Shaping a small helical binder for TusB

TusB is a subunit of a sulfur transfer complex found in Enterobacterales. The site of interest combines one face of a helix with neighbouring strands and loops, offering a mix of hydrophobic and polar side chains. The binder is a 75-residue miniprotein with three helices.

The target sequence: MLHLIMSSPVTLDMDYLETFIGQTDDILLLQDAVYAGVANSHYFSKLIAKKQSGFYVLKEDAQARGITALLGPKFQLISYQQFVELTVKHSKQITW

The starting binder: MSERIERFLRRAVELVRELERLLRRIRSSSGSASEEELREIEAYFVLLEAAFRAIEDMGVSPEEFFRRILAELEQ

Computed backbone of the complex, before any changes:
């Protein structure tokens, strides 16, 4: 499952969202949701503690907001090509 | 055309078809998209933009991209 998170983390119920994300799912932060990937922001604290990989941020959205250097160590910046690869890897996506 | 480019083009065509089916469903049911449906439509446009940018970065012109998408949709 690919989770596309596009809303600001301030407006989302992050605890609720975390209950739907499985260990093999991939998470891609887009638009204002990229702020949830900032180190020490605490938005994904439960998932970051137990999930080893699959945390992504679209490079263009992070650059537009000036936070690329602030991302937590598990969040990987990805290109549009890598974004498309995630959509091929997963047969289904959920938007938040 | 590389195998990767062809795979991405096929994914883009699939996304257009999925969006078309969603839009047809909305028109036939209420004619007005719910908040959840509007978010889903936005997600399809984000995915389609990602496919366009990815394929452009691999050296395929915008004209070739749209020509190929339209040709696939006519089938």
């Amino acid at each position: 499952m690919l989770h596309l998170i596009m809303s600001s983390p301030v407006t989302l119920d992050m605890d609720y969202l975390e209950t739907f994300i499985g260990q093999t799912d991939d998470i891609l932060l887009l638009q204002d949701a990229v702020y949830a990937g900032v180190a020490n922001s605490h938005y994904f604290s439960k998932l970051i503690a137990k999930k080893q990989s699959g945390f992504y941020v679209l490079k263009e959205d992070a650059q537009a907001r000036g936070i690329t250097a602030l991302l937590g160590p598990k969040f990987q910046l990805i290109s549009y090509q890598q974004f498309v690869e995630l959509t091929v890897k997963h047969s289904k996506q959920i938007t938040w | 055309m590389s195998e990767r480019i062809e795979r991405f083009l096929r994914r883009a065509v699939e996304l257009v078809r999925e969006l078309e089916r969603l839009l047809r469903r909305i028109r036939s049911s209420s004619g007005s998209a719910s908040e959840e449906e509007l978010r889903e439509i936005e997600a399809y446009f984000v995915l389609l933009e990602a496919a366009f940018r990815a394929i452009e970065d691999m050296g395929v012109s915008p004209e070739e991209f749209f020509r190929r998408i339209l040709a696939e949709l006519e089938q």

Nothing here is measured: the structures are models, and every effect on binding is a judgement drawn from how a prediction rates the interface.

At the start, the binder's first helix lies along the target helix. Binder R4 and R7 form salt bridges with target E85, while binder F8 and R11 cover the stretch from target Q81 to V88. The binder's second helix runs from target W96 and T95, past L4, M6 and F83, to Y80 and Q81. Each new design is made from the best so far, the current lead, and compared with it.

What does A54V do in the binder's second helix? The design is predicted to bind far more weakly. The original alanine rests against target Y80 and Q81, and with valine the model cannot settle on how the proteins fit together. A branched side chain may be awkward in this starting interface, though there is no reliable structure to confirm that. The starting design stays in the lead.

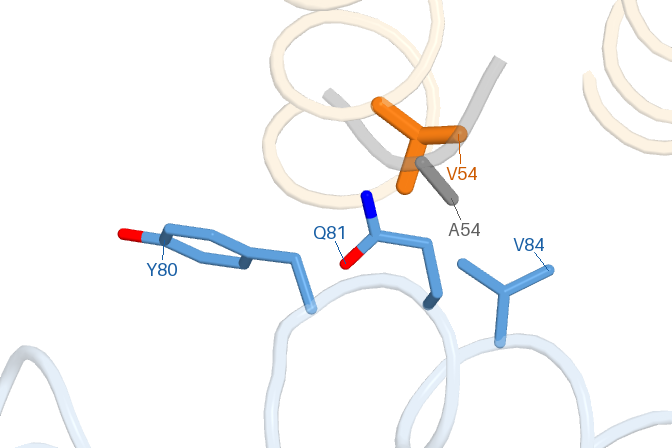
A54V beside target Y80, Q81 and V84, with the old side chain in gray, the new one in orange and the target's residues in blue. In every panel, a dashed line is a polar contact in that particular model; the text goes by what most predictions agree on, which may be fewer bonds.

How does L47M, in the middle of the same helix, fare? Predicted binding becomes much tighter. Leucine sits against target L4, F83 and Q93; methionine keeps those partners and also reaches T87. Its longer, unbranched side chain probably bends to follow this largely hydrophobic surface more closely. This design becomes the current lead.

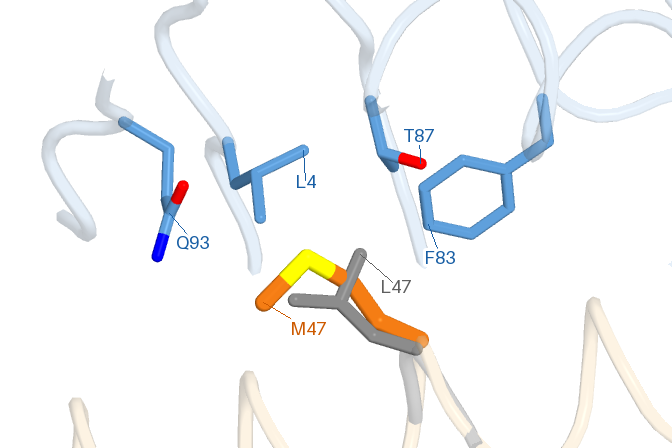
L47M with target L4, F83, T87 and Q93.

What happens one turn along, with A50W? This design is predicted to bind much more weakly, and is dropped. The alanine lies against target F83, whereas the tryptophan version has no dependable placement on the target. The likely reason is that the helix passes too close here to accommodate a large, rigid ring system.

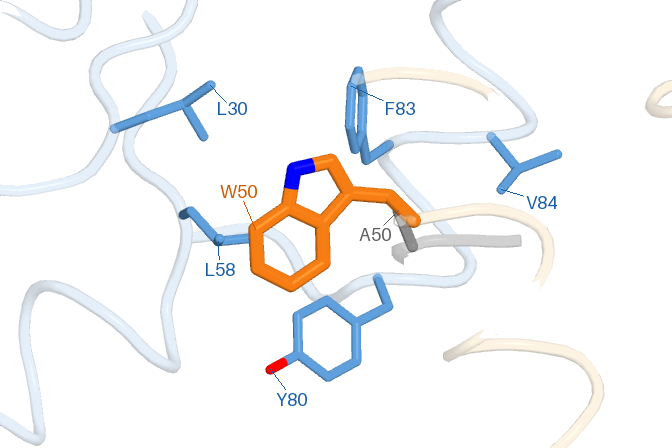
A50W with target L30, L58, Y80, F83 and V84.

What about A50L together with E49Y? The pair is predicted to bind more weakly. Binder position 49 makes no lasting contact with either side chain, while leucine at 50 extends from target F83 to L30 and Y80. Elsewhere the helix trades contacts: binder R39 and E42 gain hydrogen bonds to target T95, but E42 loses its bond to Q31, A43 leaves T95 and V46 leaves F83. Leucine may be nudging the helix out of place, although the two mutations cannot be separated. Neither is kept.

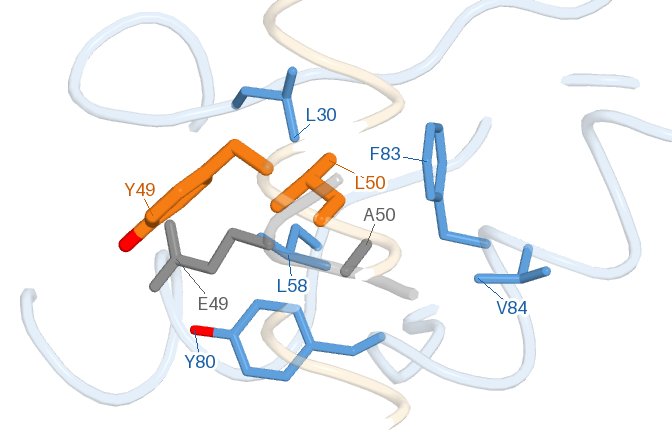
A50L and E49Y, with target L30, L58, Y80, F83 and V84.

Does E40D, early in the second helix, make a difference? Predicted binding is about the same. Glutamate only grazes target T95, and the shorter aspartate forms a hydrogen bond with it. A bond at the rim may be worth little because water can satisfy the same groups. The current lead stands.

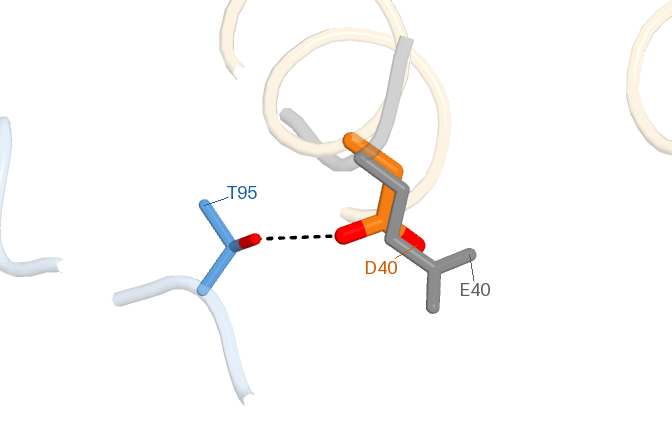
E40D next to target T95.

What comes of combining R4L in the first helix with M47Y in the second? The result is predicted to bind far more weakly, and the model no longer places it with confidence. In the current lead, binder R4 hydrogen bonds to target Q81 and pairs with E85, neither of which a leucine side chain can do. Tyrosine, meanwhile, puts a stiff ring where methionine fits among target L4, F83, T87 and Q93. Either change could be responsible, and both are discarded.

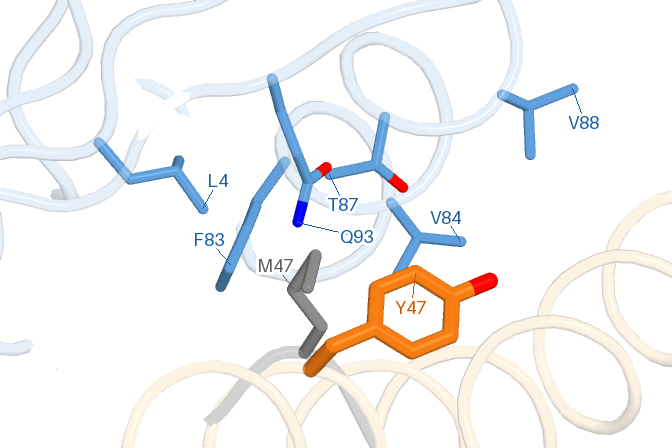
M47Y with target L4, F83, V84, T87, V88 and Q93.

How does the second helix take A51F? This design is predicted to bind more tightly. Alanine hardly reaches target V84, while phenylalanine packs against it, plausibly filling spare room beside a hydrophobic side chain. The first helix adjusts too: binder F8 exchanges target Q81 for V88, and R11 gives up a hydrogen bond to T87 while gaining one to the H90 backbone and a contact with S91. A51F joins L47M in the current lead.

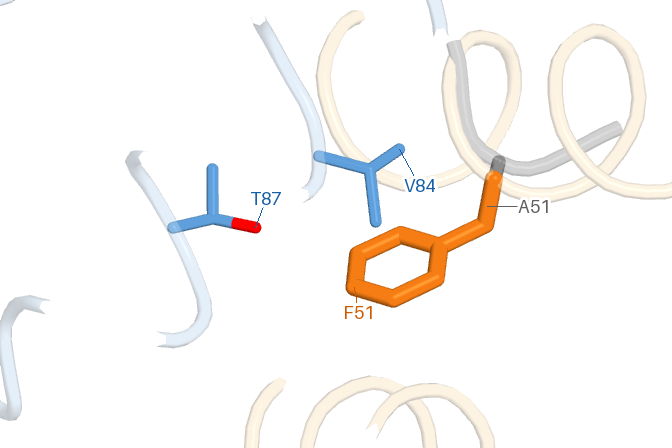
A51F with target V84 and T87.

What does A54V do on this background, paired with E40D? The prediction shows no real change. Valine adds target Y80 to alanine's contacts with Q81 and V84, and position 40 still only brushes T95. Binder F51 gains target T87 and V88, but M47 loses T87, and R4's hydrogen bond and M58's packing with Q81 disappear. The mutations are not kept. Still, the earlier large penalty is absent, which suggests that tolerance for valine depends on the surrounding residues.

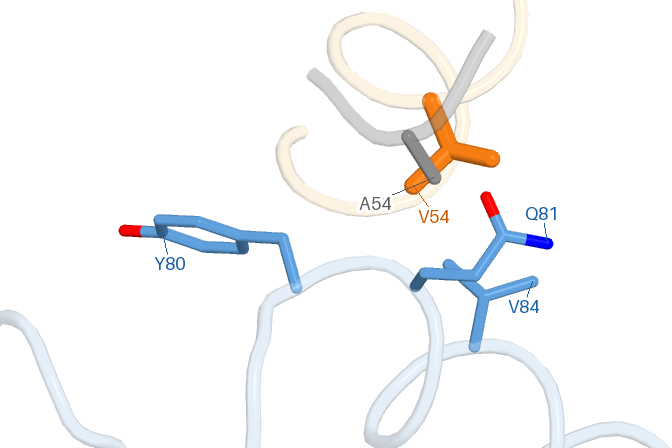
A54V with target Y80, Q81 and V84.

And E40D alone, with F51 in place? It is predicted to bind about as well as the current lead, which stays. Both acids merely skim target T95, so the aspartate's earlier hydrogen bond is not a dependable feature.

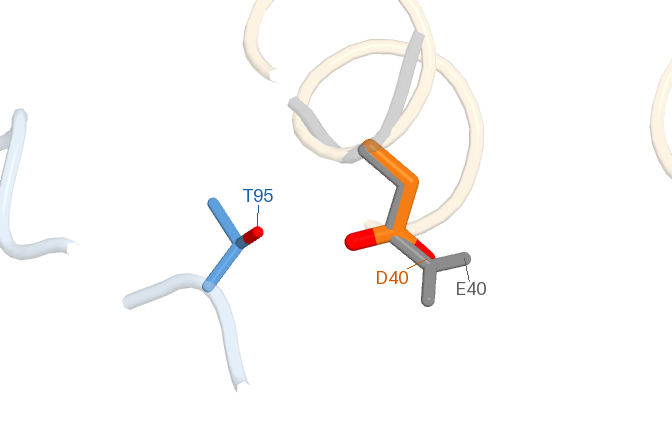
E40D and the nearby target T95.

What follows from A43G in the second helix plus R68A in the third? Together they are predicted to bind more tightly. Alanine 43 packs against target M6 and T95, whereas glycine makes only glancing contact with these and L4. Position 68 has no sustained contact before or after. Removing a methyl group might let the helix settle more comfortably, but the contacts do not explain the gain, and neither mutation can be credited alone. Both enter the current lead.

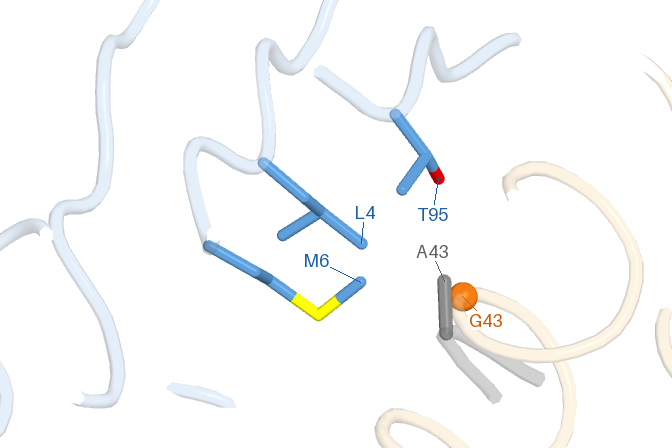
A43G with target L4, M6 and T95.

What is the effect of I55F, late in the second helix? Binding is predicted to weaken, so isoleucine stays. Neither side chain keeps in touch with the target, leaving no direct explanation at the interface. The ring may disturb the packing of the binder's own helices.

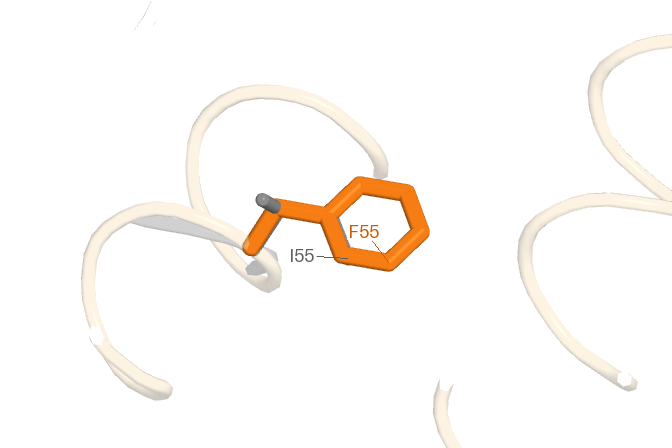
I55F, with no target residue close enough to be drawn.

How do E40D and V46T work as a pair? They leave predicted binding essentially unchanged and are not adopted. Position 40 stays at the fringe of target T95. Threonine at 46 lies against target M6 and F83 just as valine does, presumably because the two have nearly the same branched shape.

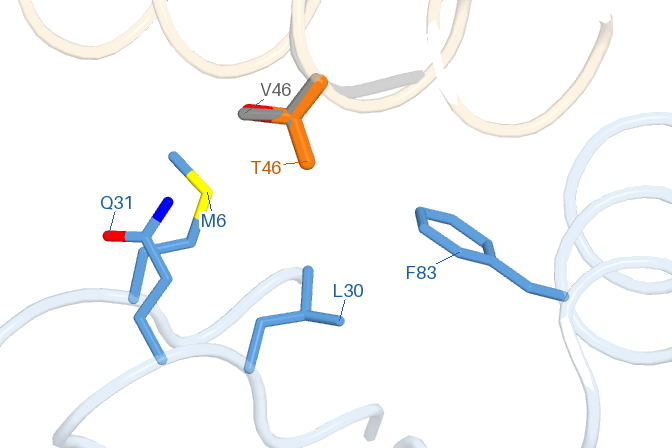
V46T with target M6, L30, Q31 and F83.

What about E42A in the second helix with L70E in the third? This design is predicted to bind about as tightly as the current lead, which it does not replace. Alanine gives up most of glutamate's packing against target M6, and position 70 makes no steady contact in either form. Unless the changes offset each other, that packing seems to contribute little.

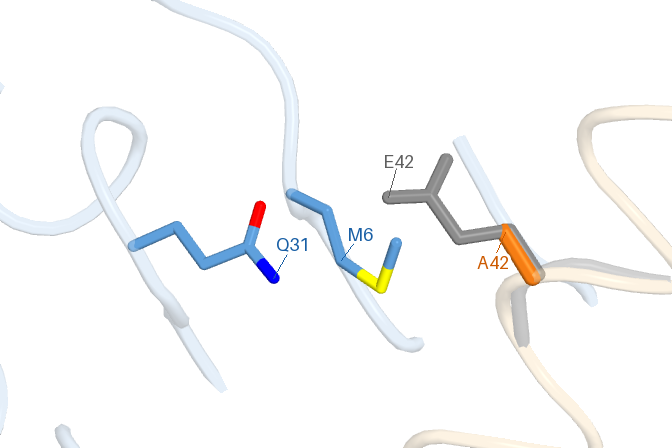
E42A with target M6 and Q31.

What does V46T do by itself? Predicted binding holds level. The contacts with target M6 and F83 persist, supporting the idea that shape matters more here than a fully nonpolar side chain. The current lead keeps its valine.

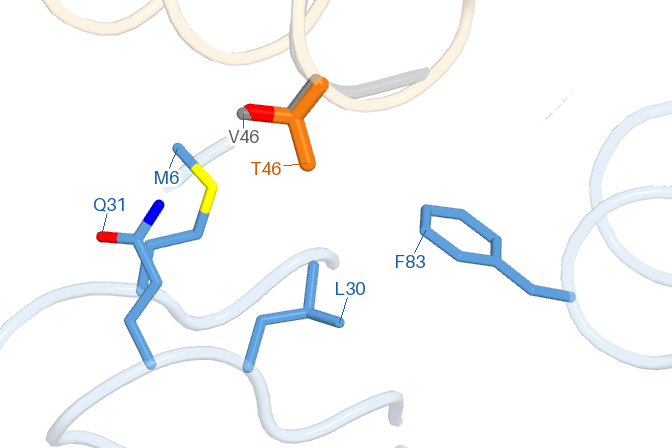
V46T on its own, with target M6, L30, Q31 and F83.

Does E40D alone behave differently beside G43? No appreciable shift in binding is predicted. Aspartate, like glutamate, scarcely meets target T95, so the length of this acid appears unimportant. Glutamate remains.

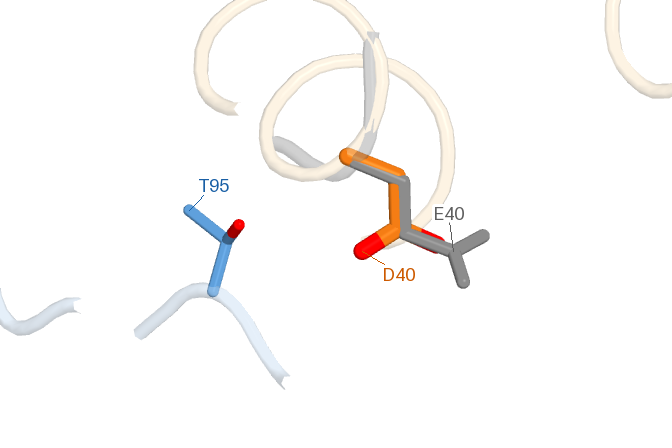
E40D shown with target T95.

How does L15W in the first helix turn out? It is predicted to bind much more weakly. Leucine lightly touches target Q93; tryptophan instead packs against T87, while binder R11 loses its contact with S91 and A54 loses V84. The bulky ring probably gains its contact by disturbing how both helices sit. The mutation is set aside.

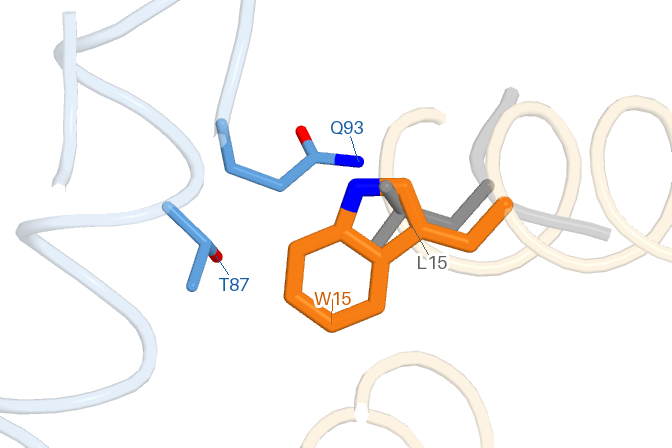
L15W with target T87 and Q93.

The best design overall carries A43G, L47M, A51F and R68A. It is predicted to bind far more tightly than the starting binder, with a confidently modelled interface.

Its sequence: MSERIERFLRRAVELVRELERLLRRIRSSSGSASEEELREIEGYFVMLEAFFRAIEDMGVSPEEFFRAILAELEQ

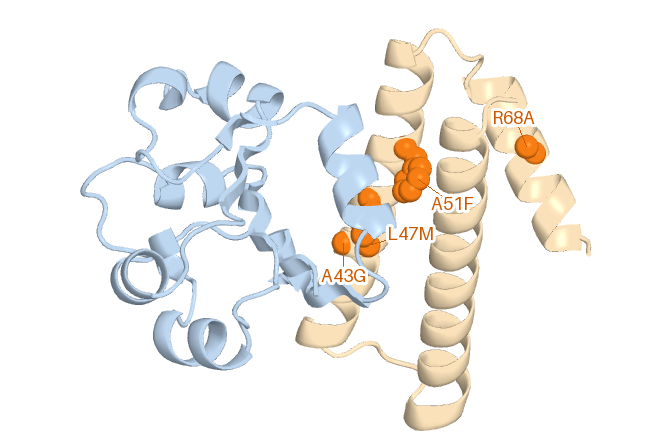
The final complex, with the target in pale blue, the binder in pale orange and the side chains that differ from the start as orange spheres.

For this site on TusB, the predictions favor a well-fitted hydrophobic centre. The clearest gains come from a flexible methionine at binder position 47, lying among target L4, F83, T87 and Q93, and an aromatic ring at 51 against V84. Binder F8 adds cover over target V84 and V88, and position 46 accepts valine or threonine against M6 and F83. Small residues suit the close approaches: alanine at 50 facing target Y80 and F83, and alanine at 54, where valine is at best neutral. Glycine at 43 is favored in the company of R68A.

Polar side chains surround that centre in the best model. Binder R4 and R7 pair with target E85, R11 hydrogen bonds to the backbone of T87 and H90, and both R11 and E18 bond to Q93. Binder R39, R53 and M58 rest on target W96, Y80 and Q81 respectively. These contacts are sensible to keep, though none is tested in isolation, while the changes tried at binder positions 40 and 42 make little difference. The predictions argue against tryptophan at 15 or 50, phenylalanine at 55, and the combinations R4L with M47Y and E49Y with A50L. Extra bulk appears to pay only where it fills available room without displacing the contacts around it.